# Nanobody mutations against a Mesorhizobium DUF2293 protein

The target is a DUF2293 domain-containing protein from Mesorhizobium.

Target sequence: MTAPTGRRRAIAKALTALLPLAPYADMEKIRTDAGSVHMKTLPPTIAVWLATIAHIRHMHTDYEKLLAEGYDRDSARFFVIEQTNIMLTRWRATRLLDADDEEE

Starting nanobody sequence: QVQLQESGGGLVQAGGSLRLSCAASGFLVSKAASGWYRQAPGKEREFVAWIDGSGFISYADSVKGRFTISRDNAKNTVYLQMNSLKPEDTAVYYCARLEYSFYELYSYWGQGTQVTVSS

The two are predicted to dock like this:
């Protein structure tokens, strides 16, 4: 299920503003996730942010490995904050994940 | 277990103010995203305001400049200050915590508090 045309445009705009130098393949996956029906109750900027963090954690950090080793979610998220922020910085993101921020 | 309890709703005249409170347990408001949604009769629940663990705040366009979200970390409570209220703001207001994990959105809701704005 995909979002209506106006929402799709707002998500694309928010994503480009957030991640100006992210690779196209990563951008496409994030865009698709942020535009899914389960995120329709969120403003596009929030949906894009959460989808970005989830994508980076799953694809570009040790997050999944830590979960498989038995760490709980809070610990795993904490341990990969630096890895997440390295990737956000590489993509010239306008926002970084705060160490005290437990965004899921 | 995550629990959210709203209070502060009531009847108010147009142009008036109310402050809603959301007492949270089972998570720290300083470390998680939480916010306010509202639902008028016959309408879908809509986003009002949101504050995440880092303090980043977002508002729906319809309430910008009139509503202010804040939190008190010591009391583990999120607030919604509503000024310049209009009849269109009449709704049940819900405090929510939203968790996004493994490409799934999990939501936790309070029971809601009624806000009625009369002309």
């Amino acid at each position: 299920m995909t979002a209506p045309t106006g929402r799709r445009r707002a998500i694309a705009k928010a994503l480009t503003a957030l991640l100006p130098l992210a690779p196209y393949a990563d951008m496409e996956k994030i865009r698709t996730d942020a535009g899914s029906v389960h995120m329709k109750t969120l403003p596009p900027t929030i949906a894009v942010w959460l989808a970005t963090i989830a994508h980076i954690r799953h694809m570009h950090t040790d997050y999944e490995k830590l979960l498989a080793e038995g760490y709980d979610r809070d610990s795993a998220r904490f341990f990969v904050i630096e890895q997440t922020n390295i990737m956000l910085t590489r993509w010239r993101a306008t926002r970084l994940l705060d160490a005290d921020d437990e965004e899921e | 277990q995550v629990q959210l309890q709203e209070s502060g709703g009531g009847l108010v005249q147009a142009g008036g103010s109310l402050r809603l409170s959301c007492a949270a347990s089972g998570f720290l408001v300083s470390k998680a995203a939480s916010g306010w949604y509202r639902q008028a009769p016959g309408k879908e629940r809509e986003f009002v305001a949101w504050i995440d663990g880092s303090g980043f705040i977002s508002y729906a366009d319809s309430v910008k400049g009139r509503f202010t979200i804040s939190r008190d970390n010591a009391k583990n409570t999120v607030y919604l200050q509503m000024n310049s209220l209009k009849p269109e703001d009449t709704a049940v207001y819900y405090c929510a915590r939203l968790e996004y994990s493994f490409y799934e959105l999990y939501s936790y809701w309070g029971q809601g508090t009624q806000v009625t704005v009369s002309s």

All structures and binding effects here are model predictions, so experiments might show something different.

## The binder's loops and the target's charged residues

Problem: What is the expected binding outcome of the binder mutations p.Ser54Asp/p.Tyr100Phe relative to the starting design?

Solution: Likely much impaired, so the start remains the baseline, the best design so far. In it, binder Ser54 in CDR2 hydrogen-bonds to target Arg95 and touches target Asp98, while binder Tyr100 in CDR3 hydrogen-bonds to target Asp33. The variant has no reliable modelled placement. Aspartate could repel target Asp98, and phenylalanine lacks tyrosine's hydroxyl, but this round cannot separate the two effects.

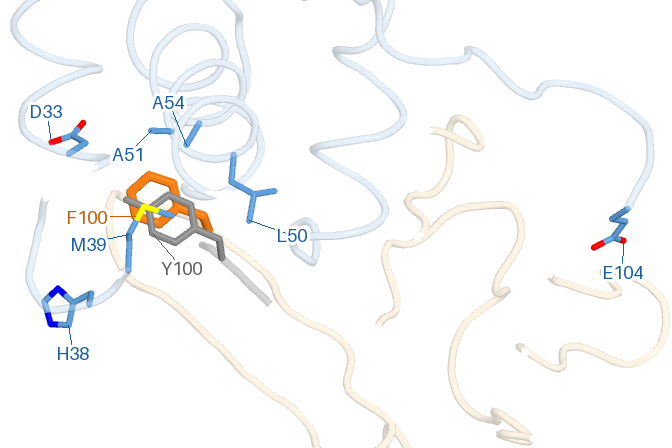
Binder p.Tyr100Phe, with the old side chain in gray, the new one in orange, and target residues including Asp33, Met39 and Leu50 in blue. Throughout, dashed lines are the polar contacts of just the one model drawn; a bond that most other predictions lack is treated as absent in the text.

Problem: Does p.Ser54Thr/p.Glu104Asp impair binding to the target?

Solution: Yes, predicted binding is impaired, and the baseline stays. Threonine adds a methyl group where binder Ser54 meets target Arg95, and aspartate shortens binder Glu104, which only grazes target His38. Crowding near target Arg95 is conceivable, but the variant's position is uncertain and neither mutation is tested alone.

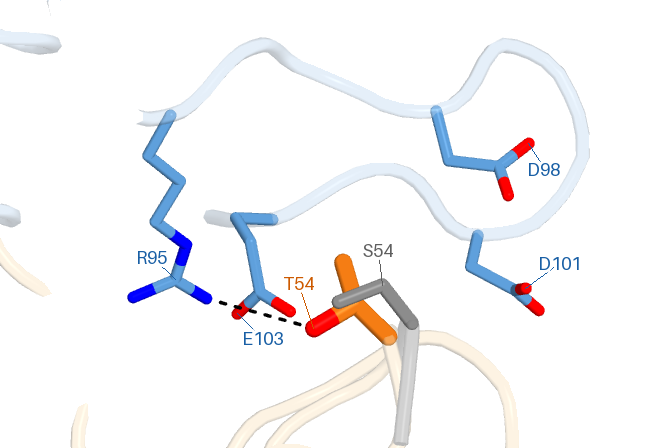
Binder p.Ser54Thr with target Arg95, Asp98, Asp101 and Glu103.

Problem: Is binding worse or better with p.Ser30Pro?

Solution: Worse, by prediction, so proline is not kept. Binder Ser30 in CDR1 has no stable target contact, and the variant cannot be placed with confidence, so contacts do not explain the loss. Proline restricts the backbone and may distort the loop.

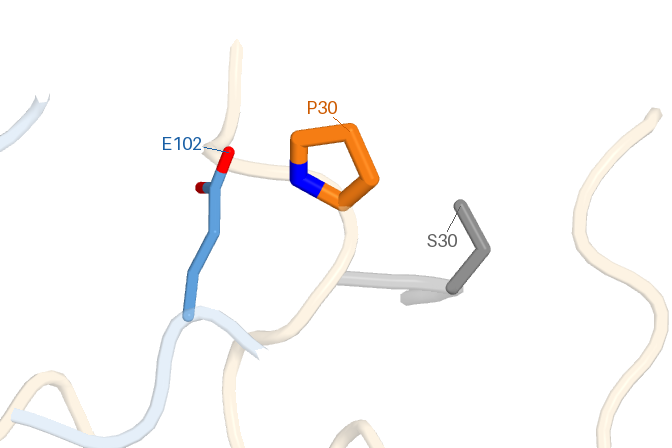
Binder p.Ser30Pro, overlaid on the baseline pose, with target Glu102.

Problem: Would the p.Asp52Tyr/p.Glu99Asp variant outcompete the baseline for the target?

Solution: No, it is predicted to lose badly and is dropped. The mutations alter both the salt bridge from binder Asp52 to target Arg95 and that from binder Glu99 to target Arg73. Tyrosine replaces a charge with bulk, while aspartate keeps the charge but shortens its reach. Either could be costly, though no dependable structure shows the new contacts.

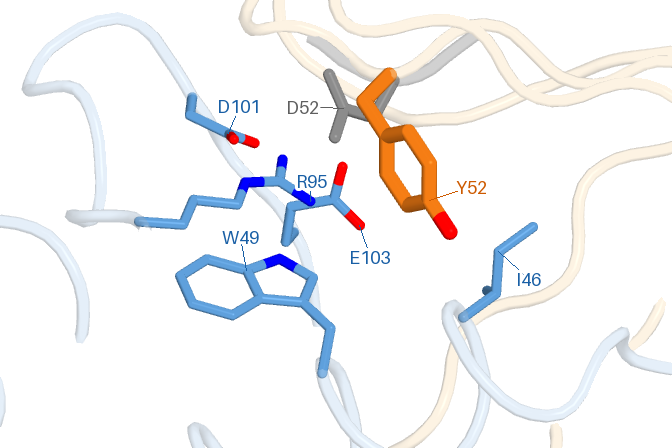
Binder p.Asp52Tyr, overlaid on the baseline pose, with target Ile46, Trp49 and Arg95.

Problem: How is p.Phe56Trp/p.Arg97Lys expected to bind relative to the baseline?

Solution: Likely comparably, and the baseline stands. Binder Phe56 lies against target Arg95, and the larger tryptophan keeps that contact while also reaching target Ile46. At binder position 97, neither arginine nor lysine engages the target consistently. Both swaps preserve the side chain's character, which may explain the tolerance.

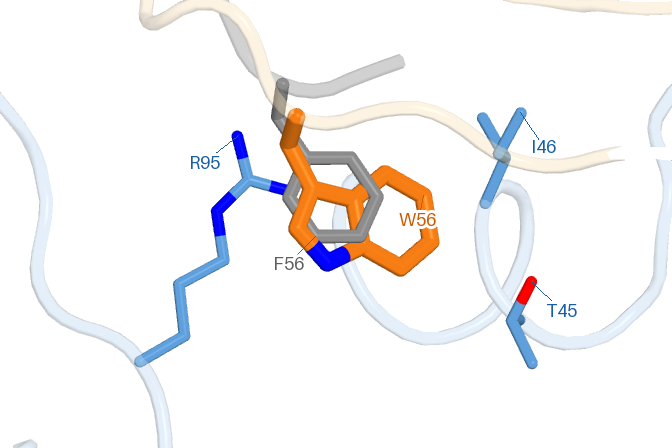
Binder p.Phe56Trp with target Thr45, Ile46 and Arg95.

## CDR3 and the target's helices

Problem: Does p.Tyr100Phe/p.Tyr103Gly impair binding?

Solution: Yes, modelled binding is severely impaired, and the pair is set aside. Both binder tyrosines contact target Asp33, and binder Tyr103 also rests on target His58. The variant yields no trustworthy pose. Losing a hydrogen bond and a whole ring together may leave this version of CDR3 with too little support.

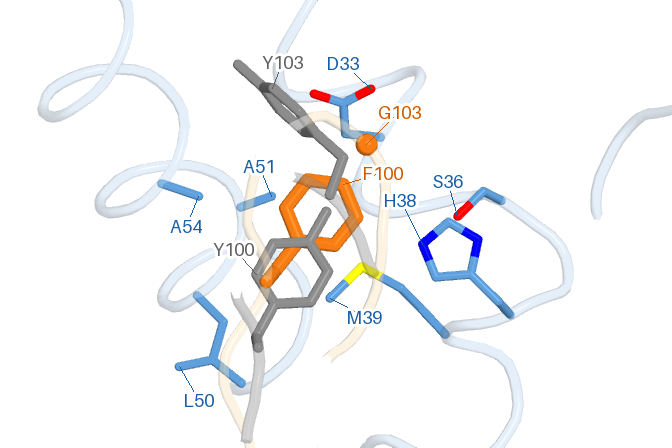
Binder p.Tyr100Phe/p.Tyr103Gly with target Asp33, His38, Met39 and Leu50.

Problem: Is binding to the target worse or better with p.Ser101Asp?

Solution: Better, the prediction says, and this variant becomes the baseline. Binder Ser101 hydrogen-bonds to target Arg73. The aspartate instead hydrogen-bonds to target His58 and Tyr63, packs against that tyrosine, and forms a salt bridge with target Arg77. A carboxylate appears to suit this cluster of hydrogen-bond donors and positive charge, enough to outweigh the loss of a salt bridge between binder Lys31 and target Asp100.

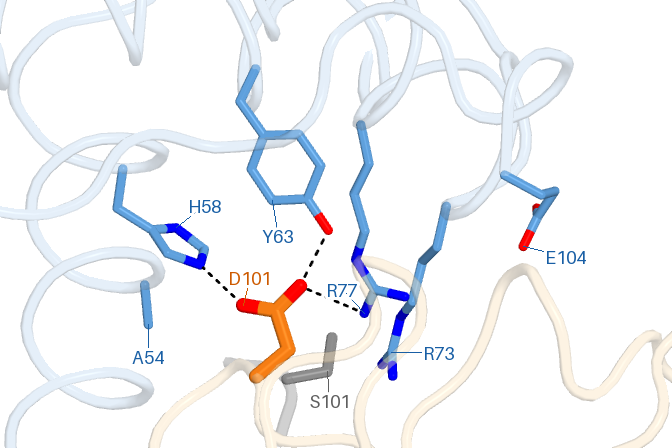
Binder p.Ser101Asp with target His58, Tyr63, Arg73 and Arg77.

Problem: Would p.Tyr100Phe alone outcompete the new baseline?

Solution: Plausibly not; they look evenly matched in the prediction, so the baseline holds. Phenylalanine gives up the hydrogen bond to target Asp33 but still packs against target Asp33, Met39, Leu50 and Ala54, and adds His38 and Ala51. In this largely nonpolar pocket the hydroxyl seems dispensable, at least with binder Asp101 present.

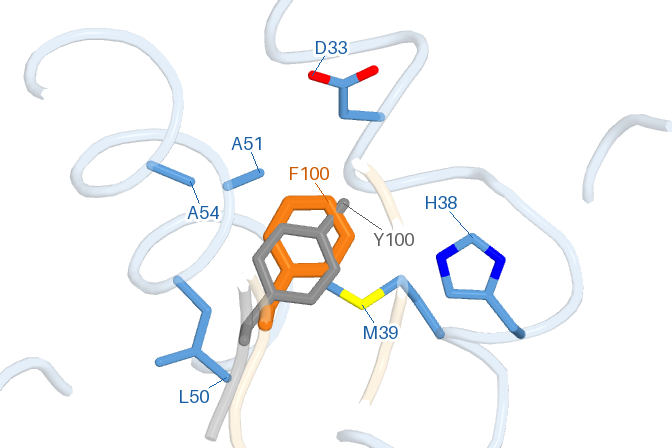
Binder p.Tyr100Phe with target Asp33, His38, Met39, Leu50, Ala51 and Ala54.

Problem: What binding outcome is expected for p.Ser30Gly/p.Tyr103Phe?

Solution: Likely comparable to the baseline, and neither mutation is carried forward. Glycine loses the contact that binder Ser30 now makes with target Glu104, while binder Phe103 leans on target Asp33 as the tyrosine does. Neither the serine contact nor the tyrosine hydroxyl appears to matter much.

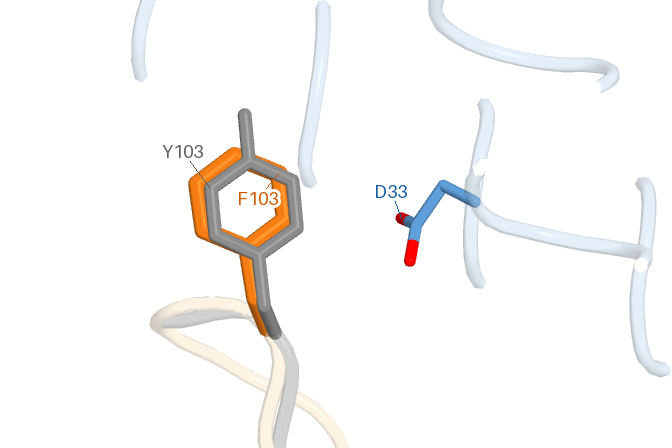
Binder p.Tyr103Phe with target Asp33.

## The faces of CDR2 and CDR3

Problem: Does p.Ser58Leu/p.Tyr100Phe impair binding?

Solution: No, it improves predicted binding, and both mutations enter the baseline. Binder Ser58 touches only target Ile46, whereas leucine covers target Pro43 as well. Binder Phe100 again loses the hydrogen bond to target Asp33 and gains contact with target Ala51. Since p.Tyr100Phe alone is neutral on the same baseline, leucine probably makes the difference, as a nonpolar side chain on a nonpolar patch.

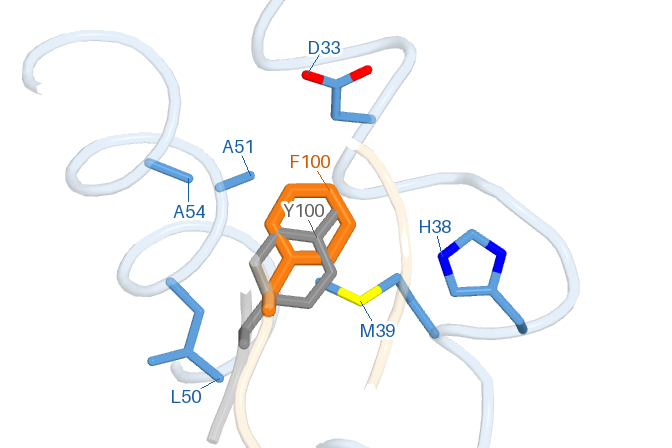
Binder p.Tyr100Phe with target residues including Asp33, Met39, Leu50 and Ala51.

Problem: Is binding worse or better with p.Phe56Trp?

Solution: Neither; computed binding is about unchanged, so phenylalanine stays. Tryptophan retains the contacts of binder Phe56 with target Ile46 and Arg95 and adds target Trp49. As in the earlier round with tryptophan, reaching more of the target brings no evident benefit.

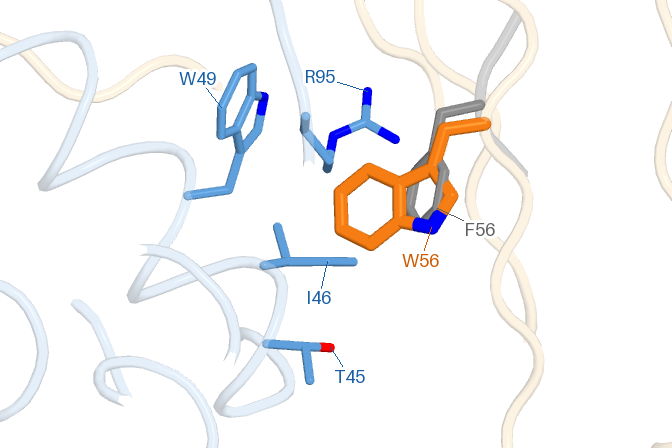
Binder p.Phe56Trp with target Ile46, Trp49 and Arg95.

Problem: Would the p.Tyr103Gly variant outcompete the baseline?

Solution: Yes, it is predicted to, and it becomes the baseline. Binder Tyr103 rests against target Lys29 and Asp33, whereas glycine only brushes target His38. Contacts do not explain the gain, though glycine might let the loop settle with less strain. The binder now carries p.Tyr100Phe/p.Tyr103Gly, the pair that fares so poorly in the starting design, which suggests that its Asp101, its Leu58 or both change what CDR3 tolerates.

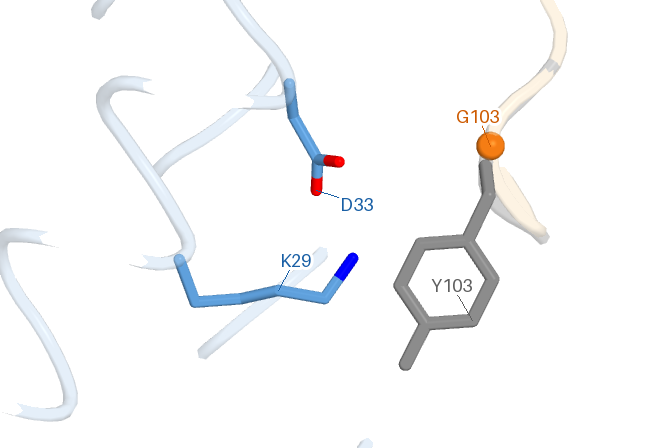
Binder p.Tyr103Gly with target Lys29 and Asp33.

Problem: What is the expected binding outcome of p.Phe56Asp/p.Phe102Leu?

Solution: Likely greatly impaired, so the baseline is retained. Binder Asp56 replaces ring packing on target Arg95 with a salt bridge. Binder Phe102 nestles against target His58, Leu67 and Arg73, but leucine only skims target Glu64 and Arg73. Binder Trp50 also loses contact with target Leu50. The new charge pairing apparently cannot make up for lost aromatic packing, although each mutation's share is unknown.

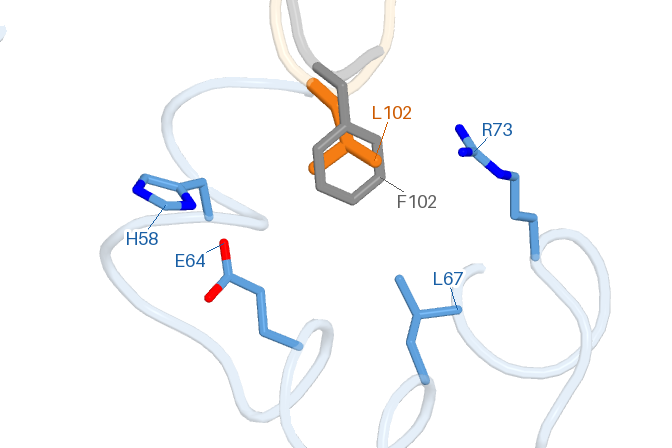
Binder p.Phe102Leu with target His58, Glu64, Leu67 and Arg73.

## CDR1 near target Phe78

Problem: Does p.Lys31Arg impair binding?

Solution: No; predicted binding is left intact, with no gain to displace the baseline. Binder Lys31 hardly reaches target Phe78 and Asp101, while arginine packs against that phenylalanine. A flat guanidinium group suits an aromatic ring, but this contact alone seems to add little.

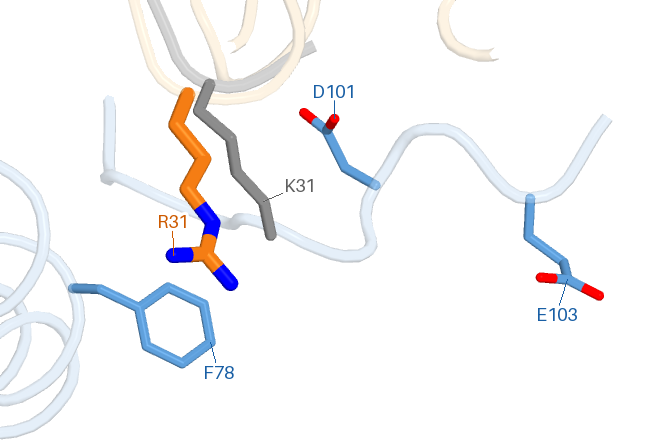
Binder p.Lys31Arg with target Phe78, Asp101 and Glu103.

Problem: Is binding worse or better with p.Lys31Arg/p.Ala33Gly?

Solution: Better, as modelled, and both mutations join the baseline. Binder Arg31 again meets target Phe78, while binder position 33 makes no lasting target contact as either alanine or glycine. The previous round points to glycine, alone or in concert with arginine, as the source of the gain. Contacts do not show why; altered loop geometry is one possibility.

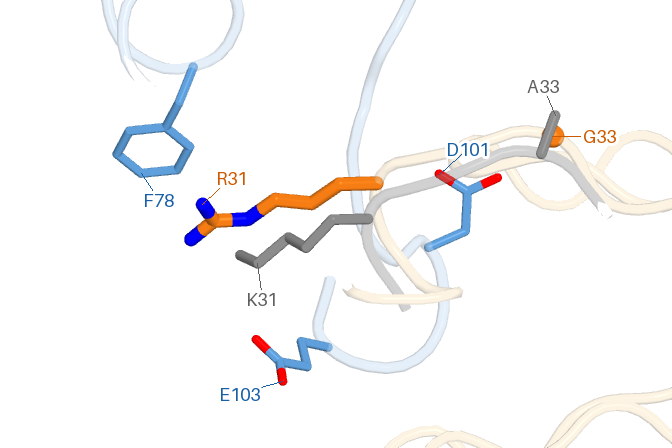
Binder p.Lys31Arg/p.Ala33Gly with target Phe78, Asp101 and Glu103.

## Around target Arg95 and His38

Problem: Would the p.Phe56Tyr variant outcompete the baseline?

Solution: Plausibly not; their predicted binding is evenly matched, and the baseline stays. Tyrosine sits against target Ile46 and Arg95 just as binder Phe56 does. Elsewhere, binder Glu99 no longer lies close to the like-charged target Asp74, without apparent benefit. The aromatic rings tried at binder position 56 seem interchangeable.

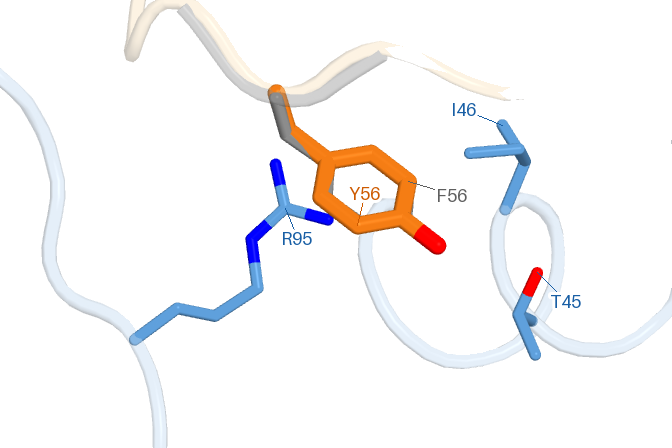
Binder p.Phe56Tyr with target Thr45, Ile46 and Arg95.

Problem: How is p.Gly53Ser expected to bind relative to the baseline?

Solution: Likely about as well, so glycine remains. Binder Gly53 grazes target Asp98 and Asp100, and serine makes similarly faint contact with target Leu97 and Asp98. Nearby, target Ile46 trades binder Phe56 for binder Phe47, and binder Ser54 reaches target Trp49. There appears to be room for a small side chain.

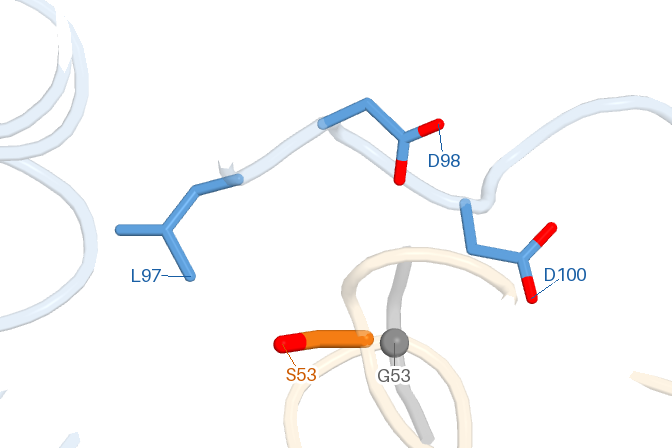
Binder p.Gly53Ser with target Leu97, Asp98 and Asp100.

Problem: Does p.Gly53Leu/p.Leu105Phe impair binding?

Solution: Yes, computed binding falls sharply, and neither mutation is kept. Binder Leu53 presses against target Leu97, while target Arg95 loses both its salt bridge to binder Asp52 and its hydrogen bond to binder Ser54. That aspartate hydrogen-bonds to target Trp49 instead. Binder Phe105 keeps leucine's contacts with target His38 and Leu42 but loses Met39, and binder Phe100 loses target Leu50. Added bulk may displace neighbours at either site; this round cannot say which matters more.

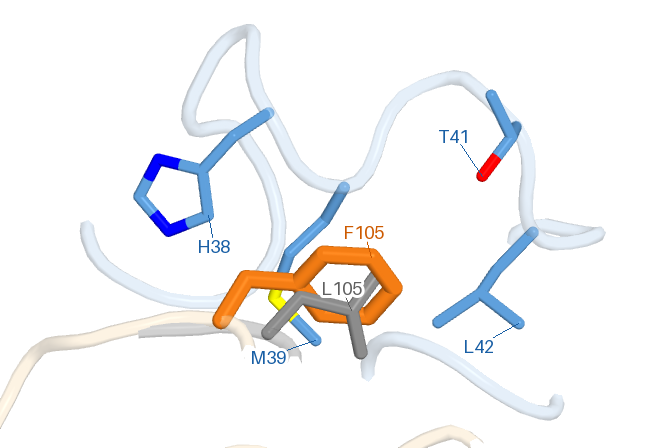
Binder p.Leu105Phe with target His38, Met39, Thr41 and Leu42.

## The whole interface

The best design overall carries p.Lys31Arg/p.Ala33Gly/p.Ser58Leu/p.Tyr100Phe/p.Ser101Asp/p.Tyr103Gly. It is predicted to bind far better than the start, with a confidently modelled interface.

Final sequence: QVQLQESGGGLVQAGGSLRLSCAASGFLVSRAGSGWYRQAPGKEREFVAWIDGSGFILYADSVKGRFTISRDNAKNTVYLQMNSLKPEDTAVYYCARLEFDFGELYSYWGQGTQVTVSS

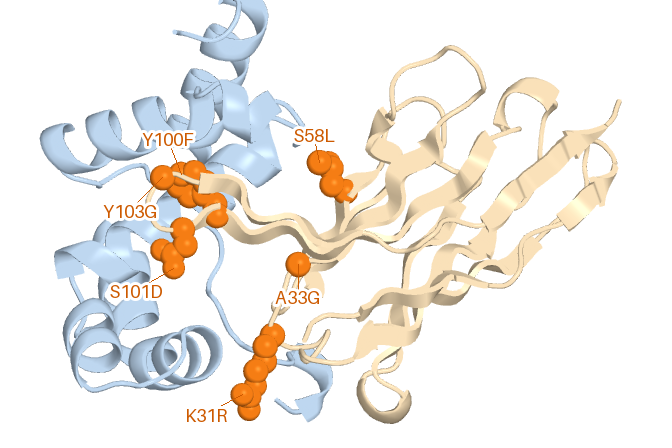
The final complex, with the target in pale blue, the binder in pale orange, and side chains that differ from the start as orange spheres.

In CDR3, the predictions favor aspartate at binder position 101, facing target His58, Tyr63 and Arg77, with an aromatic ring on either side. Binder Phe100 fills the pocket around target Met39, Leu50 and Ala54, and binder Phe102 meets target His58, Leu67 and Arg73. Binder Leu105 covers target His38, Met39 and Leu42.

In CDR2, they favor holding target Arg95 with binder Asp52, Ser54 and an aromatic residue at 56. The nonpolar patch around target Pro43 and Ile46 suits binder Leu58, alongside binder Phe47 and Trp50. Glycine is favored at binder positions 33 and 103 despite little or no contact, but only demonstrably in context: the first with binder Arg31, the second with binder Asp101 and Leu58.

The predictions argue against proline at binder position 30. Less certainly, because the evidence comes from paired mutations, they also discourage disturbing the binder's polar contacts with target Arg95, shortening binder Glu99, removing the rings at binder positions 56 and 102, and adding large side chains at binder positions 53 and 105.